# A nanobody against a GIY-YIG nuclease family protein: interface review

A phenylalanine on one of the target's strands formed the aromatic landmark of this site, which also took in a neighbouring strand, a proline-containing loop and the start of a helix. The target was a GIY-YIG nuclease family protein from Zooshikella ganghwensis, and the binder was a nanobody. Every structure and binding outcome described here was computed by a predictive model, and none was measured.

Target sequence: MVKAAIQLNRYTSIKQASVHLLLMKKEPPTQQNWFVYLIDSDAGLYCGITTNVNRRFSEHLSGKGAKFFRRAAPKQIVYVECCANRADASQRENQIKRLTRKQKLQLIANTQ

Starting nanobody: EVQLVESGGGLVQAGGSLRLSCVASGIIVSIIQMAWYRQPPGNERDWVATIVLRFTFYADSVKGRFTVSRDNAKNTLYLQMNSLEPEDTATYYCWDPQDNIWGQGTLVTVSS

Here is the predicted structure of the unmutated complex.
């Protein structure tokens, strides 16, 4: 019994240090890049912006994203462009949204 | 829960090369978006590179010298660093934005 109690105390101290290191690992970066992306679907090419492309795509898949995908489910991300901040990404999003489908396809092909 | 472990750091002379690795362990993870950051001594973490699917992006200070890549079968992210300069001296971290998890870092020291 006494030996088991001594071992438990050592495990508790090690786990507290591990928890502290894990909590420090959860701090987001001070600045994050913004991405402009295109998603292919049977309803057309959808343009959006985000800091996390995987999370946003999952939101679109689950019905928690854009209303655009109520017409057809997202298939895949076909274009990604990096911007320094949200304002630049929003401006670039607006530029891409004004493109025709042929022009968007050319944009995708030029980055392949 | 994801744990990230960086490795491959060390002391290198200016002009030299290093390859850093970041291994995701403790889970099976699809690495869709991952990033490299670096923290020079006494400074904040700076963005270095991001990979989103097949798309890669770099800070201006490292373009043409650094290449990010990954091996999904090994759950490993790589940073190939060439033409290293003393200004590249930093602790390098990989970052998983989905869970907001960092590795413990690997120190790179570039001597003149």
């Amino acid at each position: 019994m006494v030996k088991a109690a001594i071992q438990l105390n050592r495990y508790t101290s090690i786990k507290q240090a591990s928890v502290h290191l894990l909590l420090m690992k959860k701090e987001p970066p001070t600045q994050q890049n913004w991405f402009v992306y295109l998603i292919d679907s049977d309803a057309g090419l959808y343009c959006g912006i985000t800091t996390n492309v995987n999370r946003r795509f999952s939101e679109h898949l689950s019905g928690k994203g854009a209303k655009f995908f109520r017409r057809a489910a997202p298939k895949q991300i076909v274009y990604v462009e990096c911007c320094a901040n949200r304002a630049d990404a929003s401006q670039r999003e607006n530029q891409i949204k004004r493109l025709t489908r042929k022009q968007k396809l050319q944009l995708i092909a030029n980055t392949q | 829960e994801v744990q990230l472990v960086e490795s491959g750091g060390g002391l290198v002379q200016a002009g030299g090369s290093l390859r850093l690795s970041c291994v995701a362990s403790g889970i099976i993870v699809s690495i869709i978006q991952m990033a490299w950051y670096r923290q020079p001594p006494g400074n904040e973490r700076d963005w270095v590179a991001t990979i989103v699917l097949r798309f890669t992006f770099y800070a201006d200070s490292v373009k043409g010298r650094f290449t990010v890549s990954r091996d999904n079968a090994k759950n490993t992210l790589y940073l190939q660093m060439n033409s290293l300069e003393p200004e590249d001296t930093a602790t390098y971290y990989c970052w998983d934005p989905q869970d907001n998890i960092w590795g413990q870092g690997t120190l790179v020291t570039v001597s003149s």

Numbering is sequential along each chain and follows no antibody scheme. At each step, a script introduced one or two mutations into the template, meaning the best design so far.

## CDR2 and the target's strands

Step 1 introduced Phe57→Ile in the binder's CDR2, where the ring had rested against target Phe35, Val80, Glu81 and Cys82. Predicted affinity decreased sharply, and the starting design remained the template. The variant could not be placed reliably, so its contacts were unknown. A branched aliphatic side chain probably could not cover the strand surface as the flat ring had.

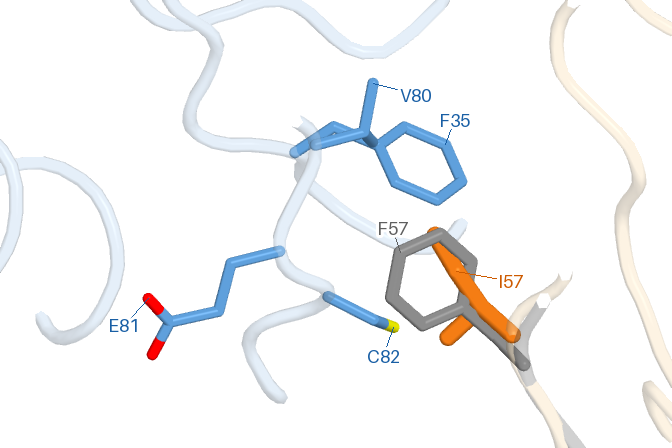
Phe57→Ile is shown with the old side chain in gray, the new one in orange, and target Phe35, Val80, Glu81 and Cys82 in blue. Throughout, dashed lines are the polar contacts of just the one model drawn; only those that persist from model to model count as bonds in the text.

Step 2 paired Phe57→Ala with Pro97→His in CDR3, where the proline had only grazed target Asn52. The modelled interaction became far weaker, and no dependable binding arrangement emerged. Loss of the ring was a plausible cause, although the two mutations could not be judged separately.

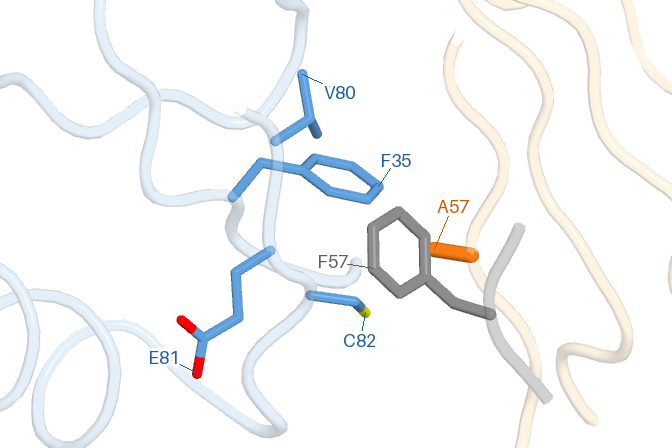
Phe57→Ala is shown beside target Phe35, Val80, Glu81 and Cys82.

In step 3, Phe57→Tyr added a hydroxyl to the ring that lay on the target's strands. This was predicted to impair binding severely, again leaving the nanobody's position uncertain. Aromatic character alone was evidently insufficient, perhaps because the hydroxyl lacked room or a hydrogen-bonding partner.

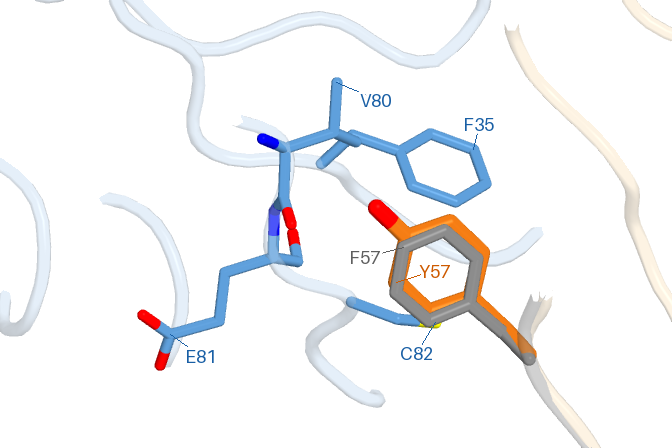
Phe57→Tyr is overlaid on the template's pose, with target Phe35, Val80, Glu81 and Cys82.

## CDR1 and CDR3 at the start of the helix

Step 4 combined Ile32→Thr in CDR1 with Gln98→Glu in CDR3. The isoleucine had leaned on target Asn54, and the glutamine had hydrogen-bonded to the same residue. Predicted affinity increased, and this design became the template.

Thr32 only brushed Asn54, while Glu98 lay at the fringe of target Asn52 and Arg55. Binder Gln33 also gained contact with Asn52. A negative charge near Arg55 may have helped, as may a smaller, more polar residue beside Asn54, but neither mutation was tested alone.

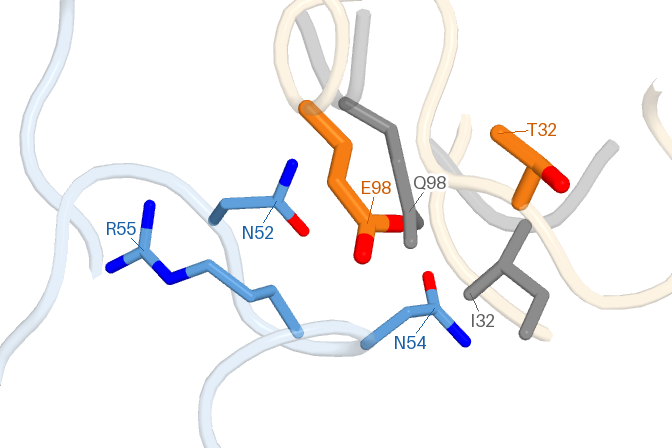
Gln98→Glu and Ile32→Thr are shown near target Asn52, Asn54 and Arg55.

## The CDR2 hairpin and the base of CDR3

Step 5 brought Val52→Ile and Phe57→Lys into CDR2. The valine had contacted target Val53, and the phenylalanine had covered the patch around target Phe35 and Val80. Together they caused a large decrease in predicted affinity. No trustworthy complex was obtained. A charge on that largely hydrophobic patch was probably costly, though extra bulk at position 52 could also have contributed.

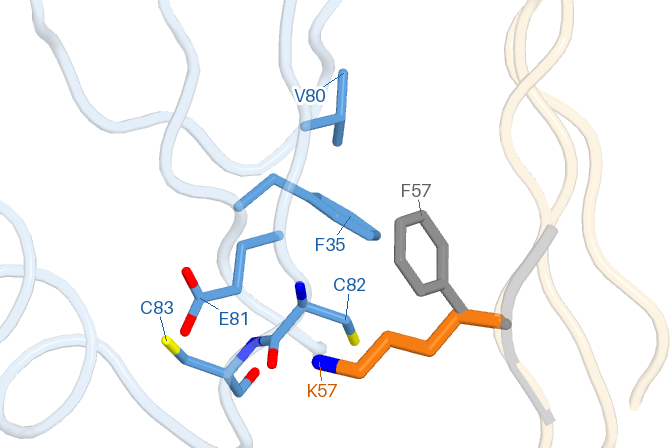
Phe57→Lys is overlaid on the template's pose, with target Phe35 and Val80 through Cys83.

Step 6 joined Phe55→Leu in CDR2 to Ile101→Ala in CDR3. Phe55 had lain against target Tyr79 and Val80, whereas Ile101 had no persistent partner. The modelled interaction weakened greatly. Leu55 kept Val80 but lost Tyr79, binder Arg54 lost its hydrogen bond to the backbone of target Val78, and binder Trp102 left target Lys25. The missing aromatic contact was a likely factor, although this step did not isolate it.

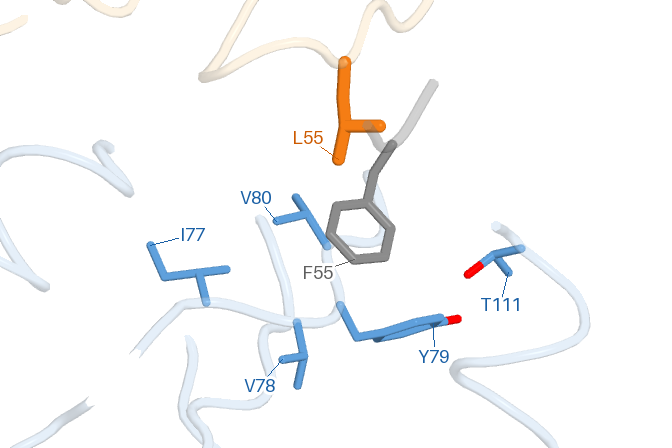
Phe55→Leu is shown with target Ile77, Val78, Tyr79, Val80 and Thr111.

Ile101→Met, in step 7, changed only that CDR3 residue, which had not been engaging the target. Predicted affinity was essentially unchanged, and the template kept isoleucine. The methionine reached target Lys25, but contact between two flexible side chains probably added little.

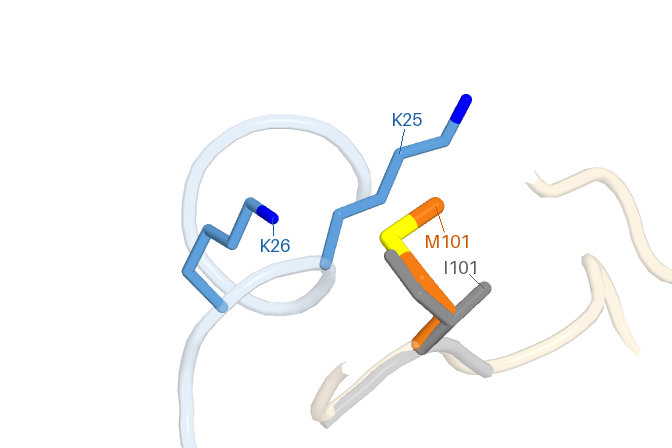
Ile101→Met is shown near target Lys25 and Lys26.

## CDR1 beside target Asn54

Step 8 made Ile31→Asn in CDR1, at a residue that had hydrogen-bonded to target Asn54 through its own backbone. The mutation was predicted to improve binding, and it joined Thr32 and Glu98 in the template. Asn31 made the same backbone bond, so the contacts did not explain the gain. A polar side chain may simply have suited this edge of the interface better.

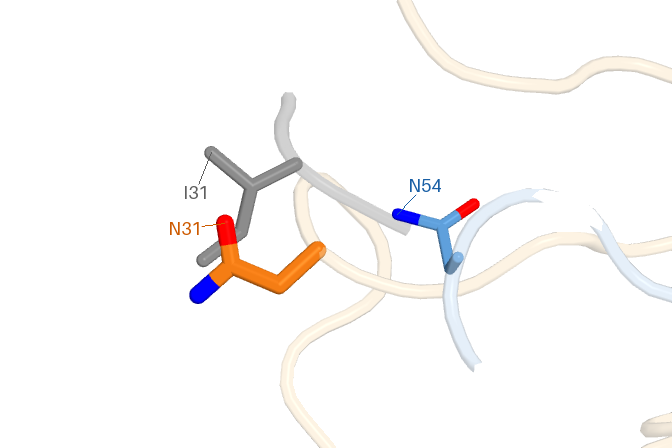
Ile31→Asn is shown beside target Asn54.

## CDR2 along the strand from Ile77 to Cys82

Step 9 combined Asn31→His, at the residue bonded to target Asn54, with Phe57→Pro, at the ring spanning target Phe35 and Val80 through Cys82. Predicted affinity fell steeply. His31 preserved the backbone bond, but Pro57 reached only Cys82. Binder Phe55 gained target Ile77 and Val78, while binder Gln33 lost its backbone bond to Asn54 and binder Trp95 left target Gln32. Proline's small surface and constrained backbone were the likelier cause, though histidine could not be excluded.

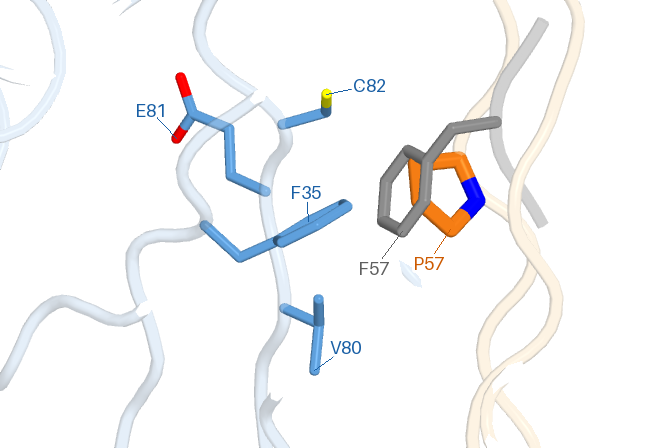
Phe57→Pro is shown with target Phe35, Val80, Glu81 and Cys82.

Step 10 tested Phe55→Leu alone, replacing the ring that touched target Tyr79 and Val80. The modelled interaction became much weaker. Leucine again held Val80 and lost Tyr79. Farther away, binder Gln33, Trp95 and Glu98 lost their respective contacts with target Asn54, Gln32 and Arg55. Since leucine is also hydrophobic, the result suggested that this position needed the reach or flat face of the ring.

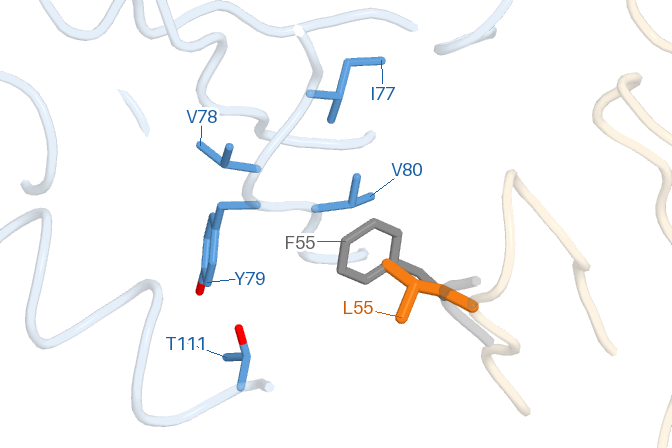
Phe55→Leu is shown against target Ile77 through Val80, with Thr111 also drawn.

In step 11, Val29→Leu altered a CDR1 residue with no lasting target contact, and Phe57→Ile replaced the ring on the strands. The pair was predicted to impair binding heavily. Leu29 remained unengaged, and Ile57 kept target Phe35 and Val80 but lost Glu81 and Cys82. The nanobody shifted, bringing its Phe55 onto target Ile77 and Val78. Given step 1, the isoleucine probably accounted for much of the loss.

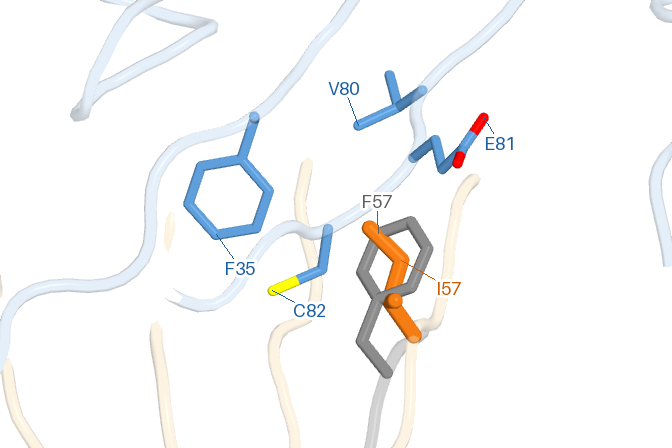
Phe57→Ile is shown among target Phe35, Val80, Glu81 and Cys82.

Phe57→Ser and Pro97→Gly made up step 12, replacing the same ring and the proline that skimmed target Asn52. A large decrease in predicted affinity followed. Ser57 touched only target Cys82, and the Gly97 backbone bonded to Asn52.

Binder Trp47 and Glu98 gained hydrogen bonds to target Asn33 and Asn54, respectively, but binder Gln33 lost Asn52 and Asn54, and Trp95 lost target Gln32. The new polar contacts apparently could not offset the lost packing, and glycine may also have loosened CDR3.

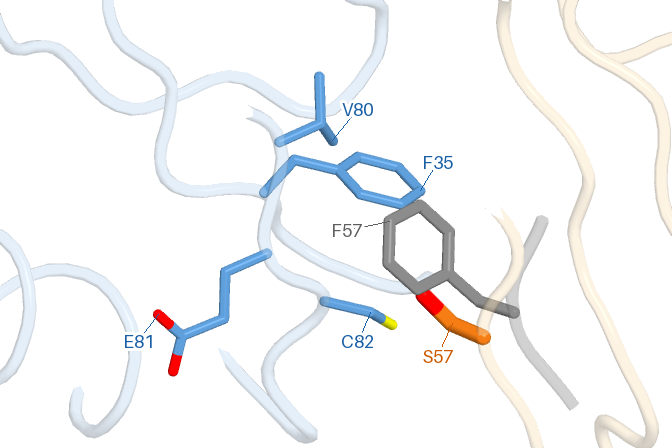
Phe57→Ser is shown next to target Phe35, Val80, Glu81 and Cys82.

## Between the strands and the helix

Step 13 introduced Val52→Glu in CDR2, where the valine had sat against target Val53. The modelled interaction weakened markedly. Glu52 contacted target Asn52 and Val53 and hydrogen-bonded to the backbone of Val53 and Asn54. The nanobody moved, however, and despite some new contacts elsewhere, its Gln33 lost its links to Asn52, Val53 and Asn54. A carboxylate often suits the start of a helix, but here it may have displaced Gln33 while paying a price for shedding water.

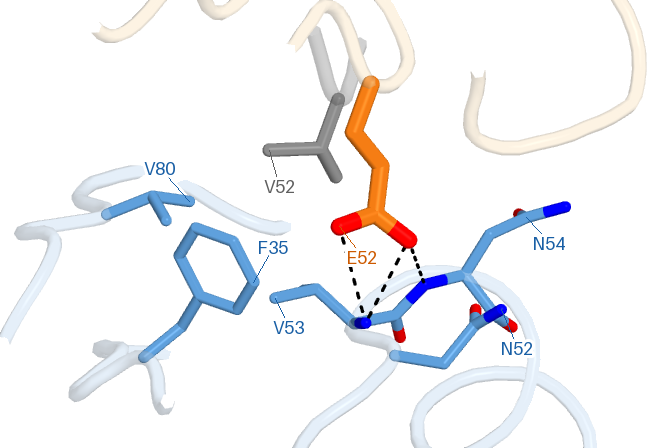
Val52→Glu is shown with target Phe35, Asn52, Val53, Asn54 and Val80.

Step 14 made Arg54→Val in CDR2, where the arginine was by then only lightly touching target Ile77 and Val78. Predicted affinity decreased, though less than in the preceding step. Valine made no consistent target contact. The arginine's reach may have been useful, or a β-branched residue may have fitted the CDR2 turn poorly.

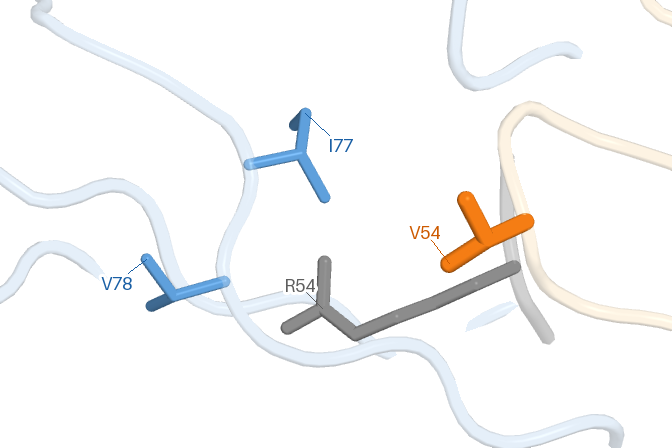
Arg54→Val is shown near target Ile77 and Val78.

With Thr50→Leu, step 15 enlarged a CDR2 residue that had rested on target Phe35. This was predicted to impair binding substantially. Leu50 still met Phe35, and binder Gln33 and Val52 now did too, but the complex rearranged. Framework Trp47 lost target Asn33 and Cys82, and Gln33 lost its backbone bond to target Asn54. The larger side chain probably acted as a wedge.

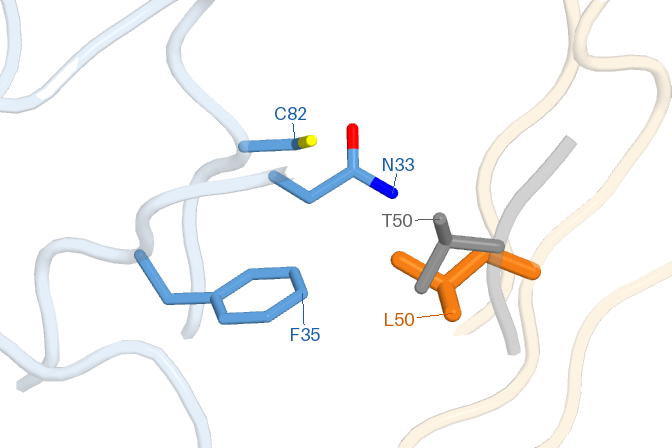
Thr50→Leu is shown with target Asn33, Phe35 and Cys82.

Step 16 paired Gln33→Arg in CDR1 with Phe57→Trp on the strand patch. Gln33 had bonded to the backbone of target Thr51 and Val53, touched Asn52, and bonded through its own backbone to Asn54. Predicted affinity dropped sharply, and the variant had no well-defined position on the target. Both replacements were larger, so either could have crowded the interface.

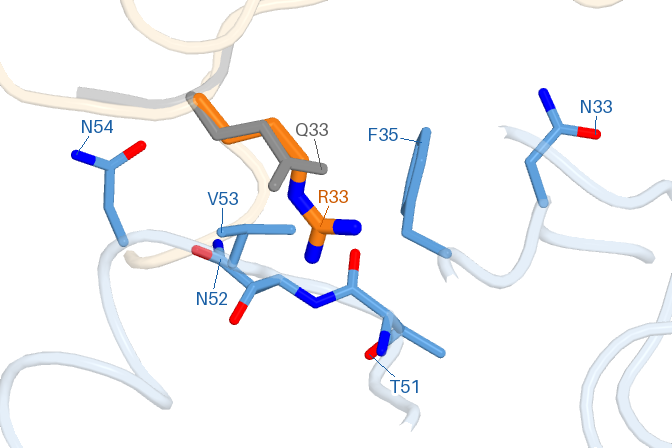
Gln33→Arg is overlaid on the template's pose, with target Asn33, Phe35 and Thr51 through Asn54.

In step 17, Leu53→Asn replaced a CDR2 side chain that had contacted target Ile77. The modelled interaction was about as strong as before, and the template retained leucine. Asn53 hydrogen-bonded to target Asn54, while binder Asn31 lost its bond to that residue and binder Asn100 gained contact with target Lys26. The gains and losses seemed to cancel.

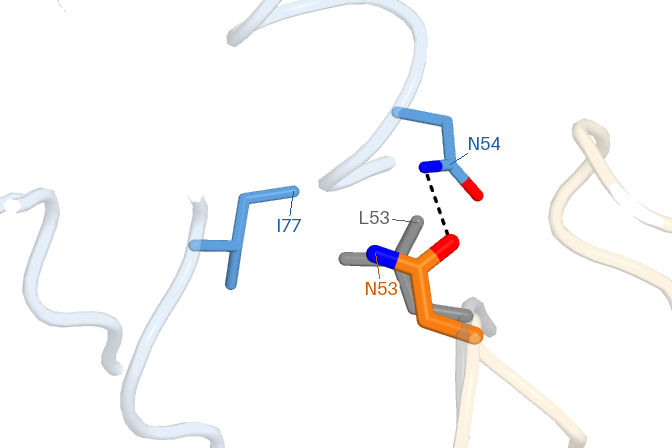
Leu53→Asn is shown with target Asn54 and Ile77.

Step 18 combined Phe57→Met, on the strand patch, with Glu98→Trp, where the glutamate had lain against target Arg55. The modelled interaction got far weaker. Met57 nevertheless kept all of the ring's partners, Trp98 touched target Asn54 and Arg55, and binder Val52 and Phe55 gained target Val80 and Val78, respectively. The contacts therefore did not explain the outcome. Methionine's flexibility, the loss of negative charge near Arg55, or both may have mattered.

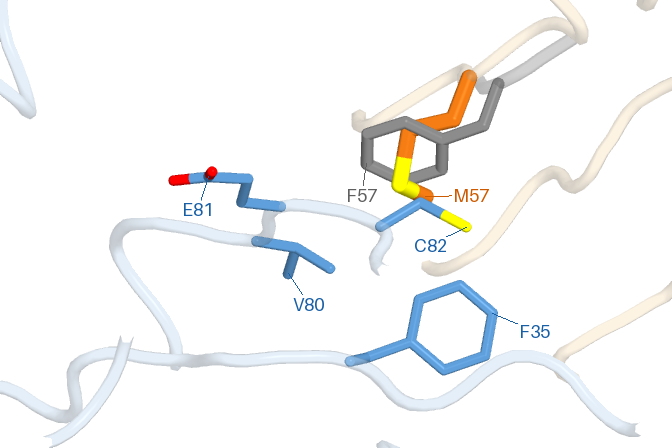
Phe57→Met is shown against target Phe35, Val80, Glu81 and Cys82.

## The whole interface

The best design was the template established in step 8, carrying Ile31→Asn, Ile32→Thr and Gln98→Glu. Its predicted affinity was far higher than that of the starting nanobody, and its interface was modelled with confidence.

Final nanobody: EVQLVESGGGLVQAGGSLRLSCVASGIIVSNTQMAWYRQPPGNERDWVATIVLRFTFYADSVKGRFTVSRDNAKNTLYLQMNSLEPEDTATYYCWDPEDNIWGQGTLVTVSS

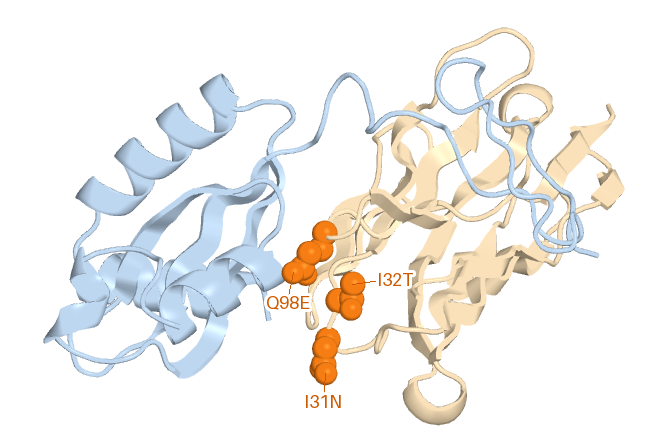
The final complex is shown with the target in pale blue, the binder in pale orange, and the side chains of Asn31, Thr32 and Glu98 as orange spheres.

Above all, the predictions favored phenylalanine at binder positions 57 and 55. Phe57 covered target Phe35 and Val80 through Cys82, and every design that replaced it fared far worse, although only isoleucine and tyrosine were tested alone. Phe55 reached target Tyr79, which leucine could not. Nearby, compact Thr50 and Val52 were preferred to a bulkier and a charged residue, respectively, and Arg54 was preferred to valine.

Around the start of the helix, the predictions favored polar binder residues: Asn31, the pairing of Thr32 with Glu98, and a Gln33 that stayed bonded to the target backbone. Binder Tyr37, Trp95 and Trp102 gathered around target Pro29, and Trp47 met target Asn33 and Cys82, but these aromatics were never varied. Positions 53 and 101 tolerated asparagine and methionine, respectively, without benefit. The changes to avoid were replacing either of the two phenylalanines, adding bulk at position 50, putting a negative charge at 52, and trading established packing for extra hydrogen bonds.